Mutating an antibody Fv against an ArsR-type domain

The target was an HTH arsR-type domain-containing protein: MRKTKVTFDNEKLHVSCELMRALAHPLRLKILEFIDMNDCIHVNKIYNTLNLEQSITSQHLRILRLAGVVEANRDGKYIHYTINYDIVEKAKRAVNRFLGK

The starting antibody, numbered sequentially along each chain, was: VH: DVQLQESGPSLVKPSQTLSLTCSVTGDSVSDDSWSWIRKFPGNRLEYMGYVTALGITNYNPSLKSRISITRDTSKNQYYLDLNSVTTEDTATYYCANSDLDYWGQGTLVTVSA VL: DIVLTQSPATLSVTPGNSVSLSCRASQSVGSGLHWYQQKSHESPRLLIKFASELESGIPSRFSGSGSGTDFTLSINSVETEDFGMYFCQQRLRSSRTFGGGTKLEIK

Computed backbone of the complex, before any changes:
């Protein structure tokens, strides 16, 4: 068995994996790109514009919300989504560290 | 209704670790993101950091070498640890949800010899 | 980091008059600016989210406007319960920051 050059903090590794798992889906990245282009967006515009079923869209948005990548903001009877760019930046820094950047 | 309550020591000596607890009722710690904020003498507010529903943390860069935010989902609590405190860390500490629409009552922590 | 500069630092007003409080961001935050009130011995209270959205339960005499870098909180006909500190806050960018506050006090 080969020894690694990287020592993992088990707690930090688990947390980094959860964030990467939340982002590692083509549909979730498309949803994020759409939210980013529209700043603050109603959820039914997301699934209508991307031609997705409501239930699938809601499941992906929940995964992103629980990881803190997006926030759900209730405005009366509508839910709007915004991106937490500080969490996105955290994910970008983690990837860059892994790639030696 | 969501309610938050800070608890912990009101006096901490320099170089020690300031440790605070936030007890949450009316929501699950594992279902939302939770923050720590402090107010200095002179009424300046500083956002310290937060932990997400999945346990992912994000800290104010000015504090990142000293701050730790953790959770105990079985007790429905989350915690602040601030290491190596100085008198400049004297402040009123608040816990709050991520949207900052539910706040605890605040607890004054004085750092002095 | 994004610096939020609030002006004036202190605003003295007679109840019944209207006031405007300014918050200026060092970089654009779009509409991602929020307003809080903090009275003596109380926790901060959210008034306005996303520059202009009035929070549920906040009196309609409060309103917000602006986008990008320049934001205003307006209080139409100030009441005695409105005196205290007012803070702006942004969390659109990679760090989350508060303005330095404006103290609203009785003239």
């Amino acid at each position: 068995m080969r020894k690694t050059k990287v020592t993992f903090d088990n707690e930090k590794l688990h947390v980094s994996c959860e964030l990467m798992r939340a982002l590692a889906h083509p549909l979730r990245l498309k949803i994020l790109e759409f939210i980013d282009m529209n700043d603050c967006i109603h959820v039914n515009k997301i699934y209508n514009t991307l031609n997705l079923e409501q239930s699938i869209t809601s499941q992906h948005l929940r995964i992103l919300r629980l990881a803190g990548v997006v926030e759900a903001n209730r405005d009366g009877k509508y839910i709007h989504y915004t991106i937490n760019y500080d969490i996105v930046e955290k994910a970008k820094r983690a990837v860059n560290r892994f790639l030696g950047k | 209704d969501v309610q938050l309550q800070e608890s912990g020591p009101s006096l901490v000596k320099p170089s020690q670790t300031l440790s605070l607890t936030c007890s949450v009722t009316g929501d699950s710690v594992s279902d939302d993101s939770w923050s720590w904020i402090r107010k200095f003498p002179g009424n300046r507010l500083e956002y310290m950091g937060y932990v997400t529903a999945l346990g992912i943390t994000n800290y104010n860069p000015s504090l990142k070498s000293r701050i730790s935010i953790t959770r105990d989902t079985s007790k429905n609590q989350y915690y602040l640890d601030l290491n190596s405190v100085t008198t400049e860390d004297t402040a009123t500490y608040y816990c709050a949800n991520s949207d900052l629409d539910y706040w605890g009552q605040g607890t004054l922590v004085t750092v002095s010899a | 980091d994004i610096v939020l500069t609030q002006s004036p630092a202190t605003l003295s007003v007679t109840p019944g008059n209207s006031v405007s409080l300014s918050c200026r961001a060092s970089q654009s935050v779009g509409s991602g600016l929020h307003w809080y009130q903090q009275k003596s011995h109380e926790s901060p209270r959210l008034l306005i989210k996303f520059a202009s959205e009035l929070e549920s339960g906040i009196p309609s005499r409060f309103s917000g406007s602006g986008s990008g870098t320049d934001f205003t909180l307006s209080i139409n006909s100030v009441e005695t319960e409105d005196f205290g500190m007012y803070f702006c806050q942004q969390r659109l960018r990679s760090s989350r920051t508060f303005g330095g506050g404006t103290k609203l006090e009785i003239k």

All structures and outcomes here came from computed predictions, not from measurements of binding.

The first design combined heavy Leu54Gln, heavy Thr57Ile and light Phe50Leu. Leu54 had rested on target Leu66 and Ala67, the Thr57 backbone had hydrogen-bonded to target Lys90, and Phe50 had lain against target Asn73 and Thr82. The design was predicted to bind more weakly than the start, which remained the parent sequence, the best so far and the basis for further mutations. No reliable binding arrangement emerged. Lost hydrophobic packing may have contributed, but no single mutation could be blamed.

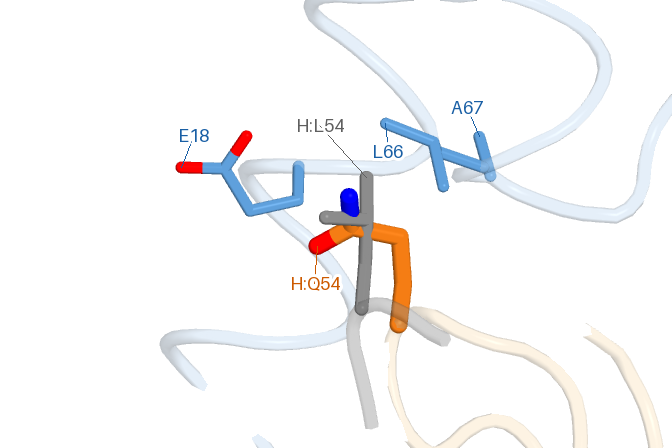
Heavy Leu54Gln is shown with the old side chain gray, the new one orange, and target Glu18, Leu66 and Ala67 blue. These views use one predicted model apiece and draw its polar contacts as dashes; some don't hold up in repeat predictions, and the text doesn't count them.

The second design paired heavy Tyr50Ser with light Ser94Asn. Tyr50 had hydrogen-bonded to target Asp86 and packed against it and Ile87, while Ser94 had also touched Asp86. Predicted binding was weaker, and the pair was dropped. The complex could not be modelled with confidence, though serine was plausibly too small to replace the aromatic ring.

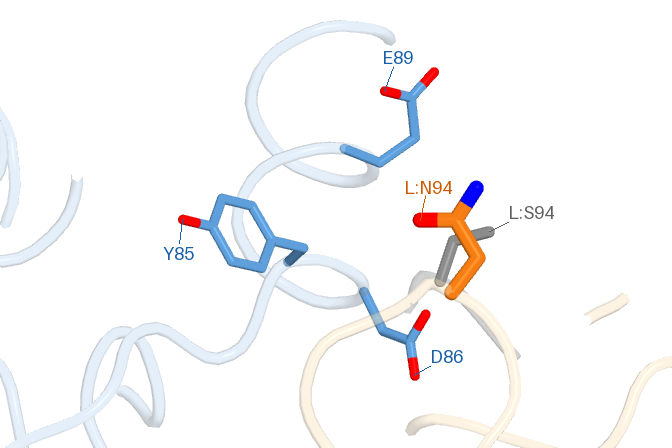
Light Ser94Asn appears with target Tyr85, Asp86 and Glu89.

Heavy Tyr50Lys and light Ser94Leu next replaced the same neighbours of target Asp86. This design was also predicted to bind more weakly and was discarded, its placement on the target uncertain. Lysine might seem a natural partner for aspartate, but in this pairing the charge apparently did not make up for what was removed.

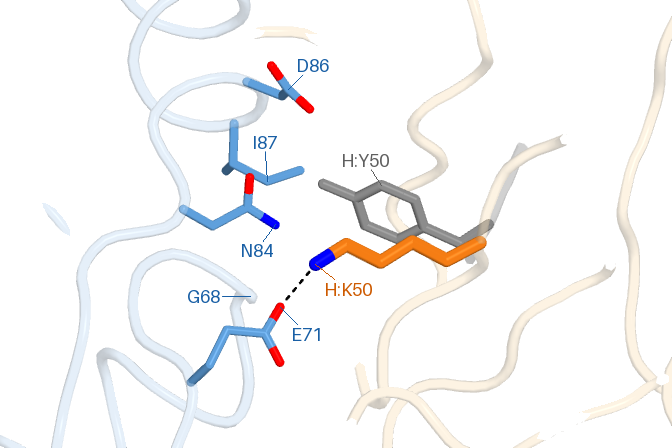
Heavy Tyr50Lys is drawn among target Glu71, Asn84, Asp86 and Ile87.

Light Arg96Leu changed a CDR-L3 residue that had formed salt bridges with target Glu71 and Asp86 and a hydrogen bond with Asn84. The mutant was expected to bind more weakly, so arginine stayed. No dependable structure was obtained, but leucine can make none of those side-chain bonds, suggesting that this acidic patch needed a positive partner.

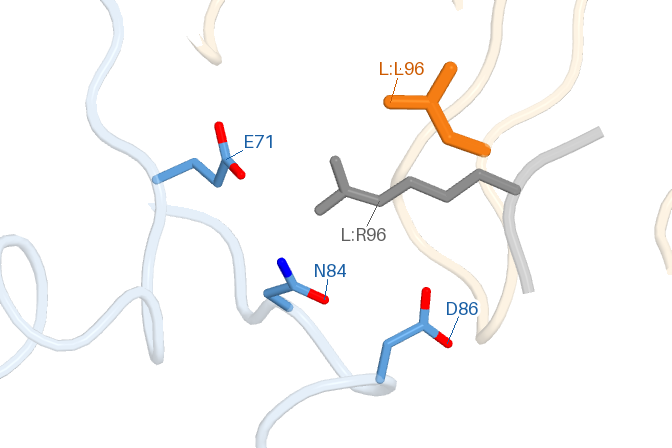
Light Arg96Leu is shown beside target Glu71, Asn84 and Asp86.

Light Gly32Arg added a side chain at a CDR-L1 position that had made no consistent contact with the target. It was predicted to bind more tightly and became the parent sequence. Arginine hydrogen-bonded to the backbone of target Ile83 and leaned on Tyr85. Elsewhere, the light Ser94 backbone gained a hydrogen bond to target Asp86, while heavy Asn58 lost its hold on that residue. The long side chain probably helped by spanning a gap that glycine had left open.

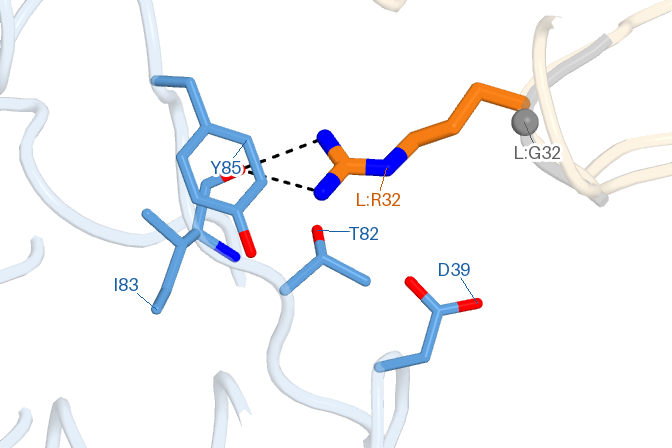
Light Gly32Arg appears with target Asp39, Thr82, Ile83 and Tyr85.

Heavy Leu54His was then combined with light Leu92Tyr. Leu54 had packed against target Leu66 and Ala67, sharing a backbone hydrogen bond with Leu66, whereas Leu92 had only grazed target Asp86. Computed binding was far weaker, and neither mutation was kept. Without a trustworthy model, a polar ring on a hydrophobic patch and crowding by tyrosine both remained possible causes.

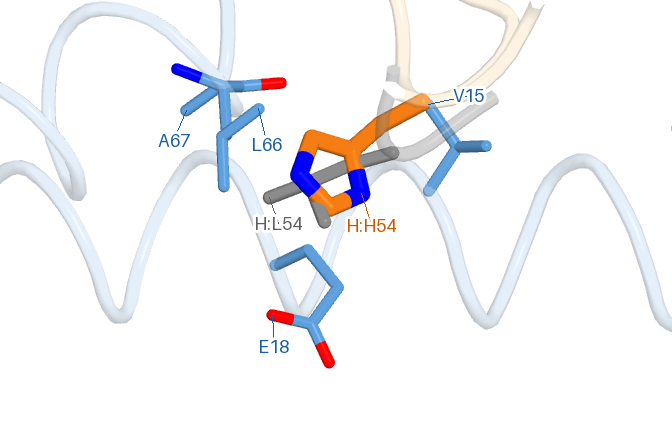
Heavy Leu54His is drawn with target Val15, Glu18, Leu66 and Ala67.

Heavy Ile56Val shortened a CDR-H2 side chain that lay against target Leu19 and Ala67. Predicted binding was about the same, and the parent sequence stood. Valine touched target Val15, Leu19 and Lys90, so this helical surface seemed to accept either branched hydrophobic residue.

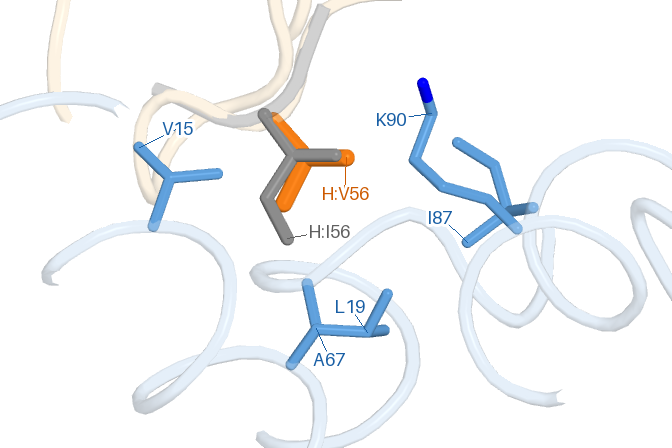
Heavy Ile56Val is shown near target Val15, Leu19, Ala67 and Lys90.

Heavy Tyr50Ile replaced a residue that, in the current parent sequence, hydrogen-bonded to target Asn84 and rested on Ile87. The design was predicted to bind more weakly and was set aside. Isoleucine made no lasting contact, although light Phe50 picked up target Cys40. This single mutation suggested that tyrosine's reach and hydroxyl mattered, consistent with the earlier serine and lysine designs.

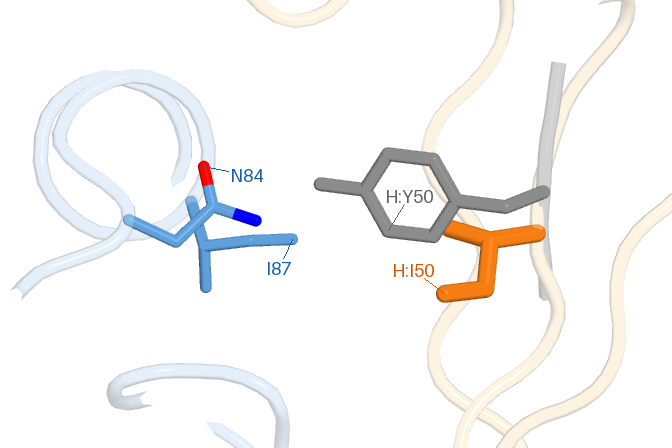
Heavy Tyr50Ile appears beside target Asn84 and Ile87.

Heavy Asp99Gln altered a CDR-H3 residue that brushed target Ala72 and Asn73 and had sat near Glu71 in the starting model. Tighter binding was predicted, and the mutation was carried forward. Glutamine made only glancing contact with those residues, so the likely benefit was relief of repulsion from the negative Glu71.

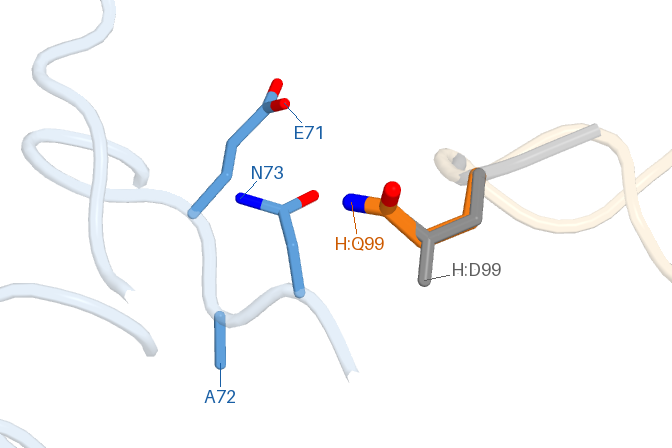
Heavy Asp99Gln is drawn with target Glu71, Ala72 and Asn73.

Light Gly30Arg and light Glu53Met came together. Gly30 had lacked a regular partner, while Glu53 had hydrogen-bonded to target His80 and lain close to Asp75. The pair was predicted to bind more tightly and entered the parent sequence. Arg30 formed a salt bridge with target Asp39 and a hydrogen bond with Tyr85, and Met53 packed against target Asp75 and His80. The added attraction, the removal of a like-charge pairing, or both could have explained the gain.

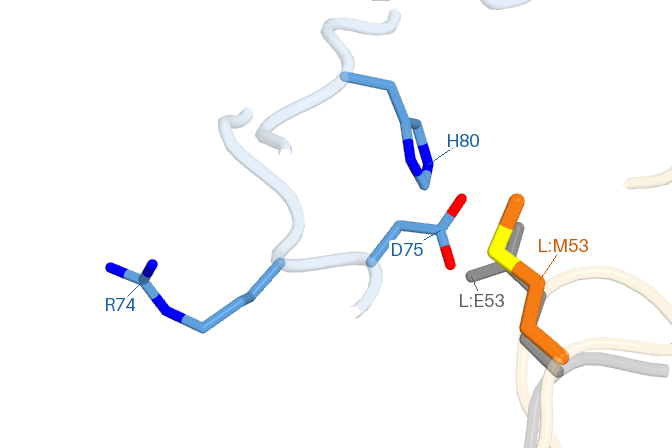
Light Glu53Met is shown with target Arg74, Asp75 and His80.

Light Arg93Lys exchanged a CDR-L3 residue that skimmed target Tyr85 and Asp86. Modelled binding hardly changed, and arginine was retained. Lysine only brushed Asp86, as might be expected of a peripheral position that had kept its charge.

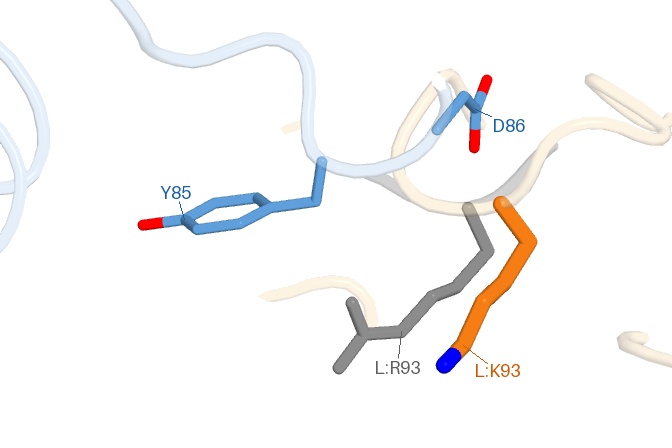
Light Arg93Lys appears near target Tyr85 and Asp86.

The next design joined heavy Asp31Glu to heavy Ile56Val. Asp31, in CDR-H1, had hydrogen-bonded through its backbone to target Arg65, and Ile56 had contacted target Val15, Leu19, Ala67 and Lys90. It was predicted to bind about as tightly as the parent sequence and was not adopted. Glutamate kept the backbone bond and added a salt bridge to target Arg62, while valine lost Ala67. The effects may have been small or may have cancelled.

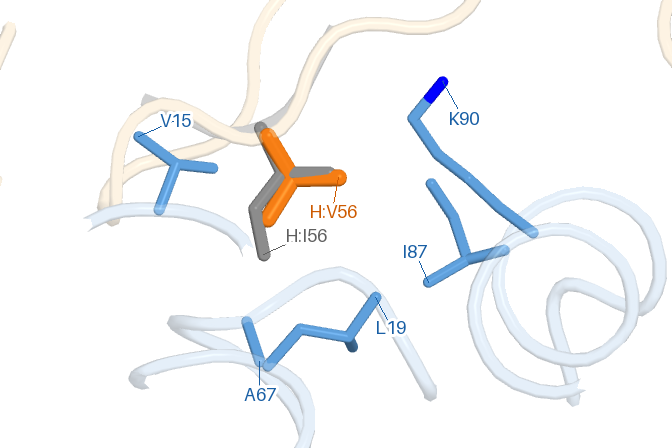
Heavy Ile56Val is drawn among target Val15, Leu19, Ala67 and Lys90.

Heavy Asp31Glu, beside target Arg65, was also tried with heavy Asn58Thr. In this parent sequence, Asn58 once more touched and hydrogen-bonded to target Asp86. Predicted binding stayed level, and neither mutation was retained. Glu31 reached target Arg62, Thr58 touched Asp86 without the hydrogen bond, and heavy Tyr50 lost its bond to target Asn84. Polar contacts seemed to have been traded without net benefit.

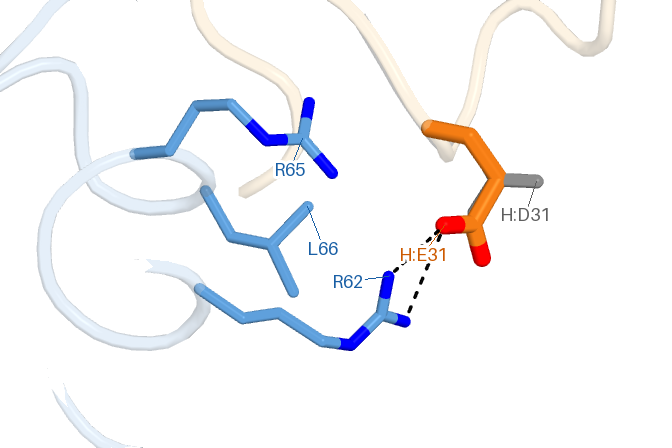
Heavy Asp31Glu is shown with target Arg62, Arg65 and Leu66.

Light Arg32His was paired with light Lys49Gln. Arg32 by then formed a salt bridge with target Asp39, touched Thr82 and bonded to the Ile83 backbone, while framework Lys49 bonded to the backbone of target Arg74. Expected binding was similar, leaving the parent sequence in place. Histidine hydrogen-bonded to Asp39 and still touched Thr82, glutamine preserved the Arg74 bond, and light Phe50 gained target Cys40. These contacts perhaps offset the lost salt bridge and Ile83 bond.

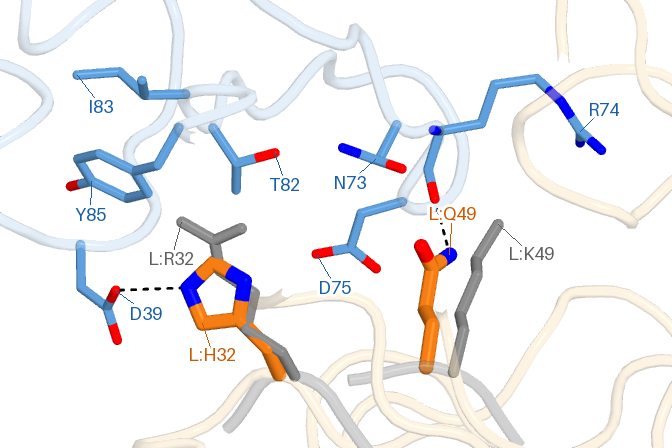
Light Arg32His and Lys49Gln appear with target Asp39, Arg74, Thr82 and Ile83.

Heavy Asp31Glu was then made alone, at the position whose backbone bonded to target Arg65. Predicted binding was essentially unchanged, so aspartate stayed. The backbone bond persisted and the salt bridge to target Arg62 appeared again. It may have been worth little because exposed charges already interact well with water.

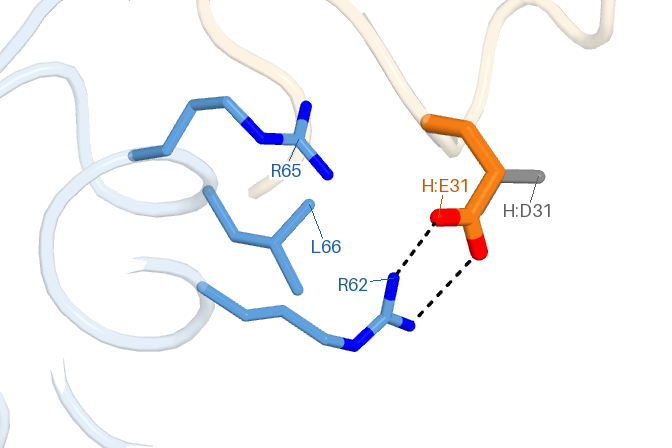
Heavy Asp31Glu is drawn beside target Arg62, Arg65 and Leu66.

Another design combined heavy Leu54Ile, heavy Ser98Leu and light Ser94Gly. Leu54 had lain on target Leu66 and Ala67, Ser98 had made no persistent contact, and Ser94 had touched target Asp86 and bonded to it through the backbone. The design was predicted to bind more tightly and became the parent sequence. Ile54 kept the old contacts and added target Glu18, Leu98 packed against target Glu71, and Gly94 retained the backbone bond. Broader packing probably helped, although the individual contributions could not be separated.

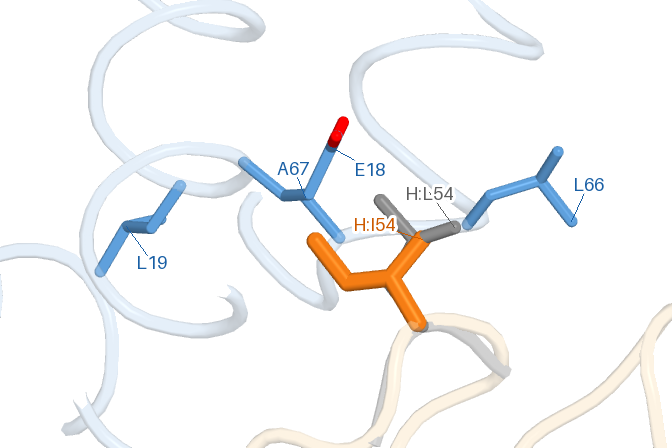
Heavy Leu54Ile is shown with target Glu18, Leu19, Leu66 and Ala67.

Heavy Asp31Glu was tested in this new background, where Asp31 formed a salt bridge with target Arg62 as well as the backbone bond to Arg65. Computed binding was about equal, and the mutation was left out. Glutamate made the same contacts, so its extra length apparently offered nothing.

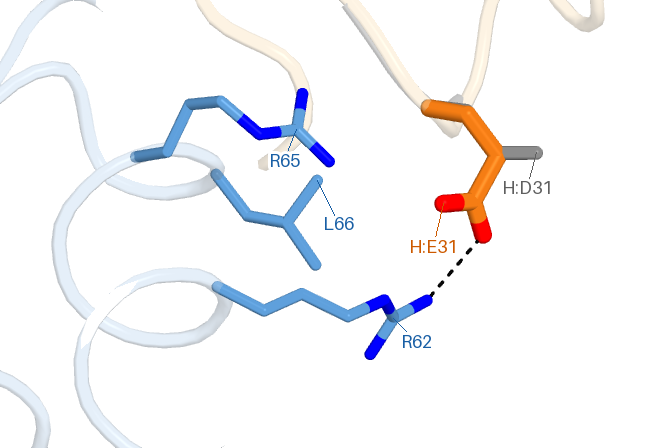
Heavy Asp31Glu appears near target Arg62, Arg65 and Leu66.

The best design carried heavy Leu54Ile, Ser98Leu and Asp99Gln with light Gly30Arg, Gly32Arg, Glu53Met and Ser94Gly. Its interface was modelled with confidence, and it was predicted to bind far more tightly than the start: VH: DVQLQESGPSLVKPSQTLSLTCSVTGDSVSDDSWSWIRKFPGNRLEYMGYVTAIGITNYNPSLKSRISITRDTSKNQYYLDLNSVTTEDTATYYCANLQLDYWGQGTLVTVSA VL: DIVLTQSPATLSVTPGNSVSLSCRASQSVRSRLHWYQQKSHESPRLLIKFASMLESGIPSRFSGSGSGTDFTLSINSVETEDFGMYFCQQRLRGSRTFGGGTKLEIK

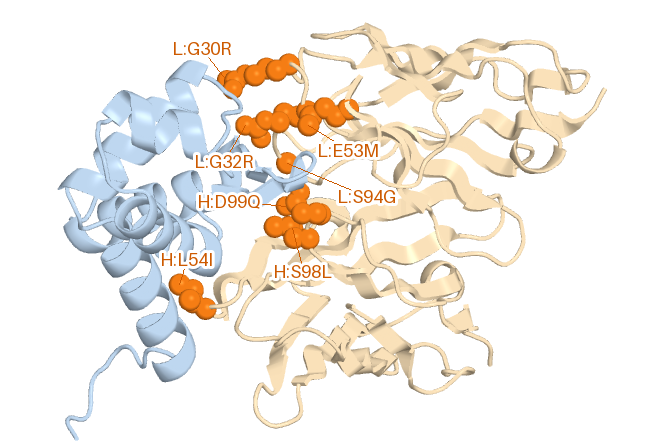
The whole final complex is shown with the target pale blue, the antibody pale orange and the mutated side chains as orange spheres.

Against the target's helices, the predictions favored branched hydrophobic residues in the heavy chain: leucine or isoleucine at 54 on target Leu66 and Ala67, and isoleucine or valine at 56 on target Val15 and Leu19. They also favored keeping heavy Tyr50 against target Asn84 and Ile87. Backbone hydrogen bonds to target Arg65, Leu66, Asp86 and Lys90 supported this packing.

Near the target's acidic residues, they favored positive or neutral side chains: light Arg96 and heavy Gln99 at target Glu71, to which the glutamine finally hydrogen-bonded, and light Arg32 near target Asp39 and Ile83. Light Arg30 at target Asp39, light Met53 at target Asp75, heavy Leu98 and light Gly94 were supported only in combinations. The predictions argued against placing acid beside acid, replacing heavy Tyr50 or light Arg96 and, less certainly, putting polar residues at heavy 54. Conservative swaps at heavy 31 and light 93 brought no predicted gain, even when a new salt bridge appeared.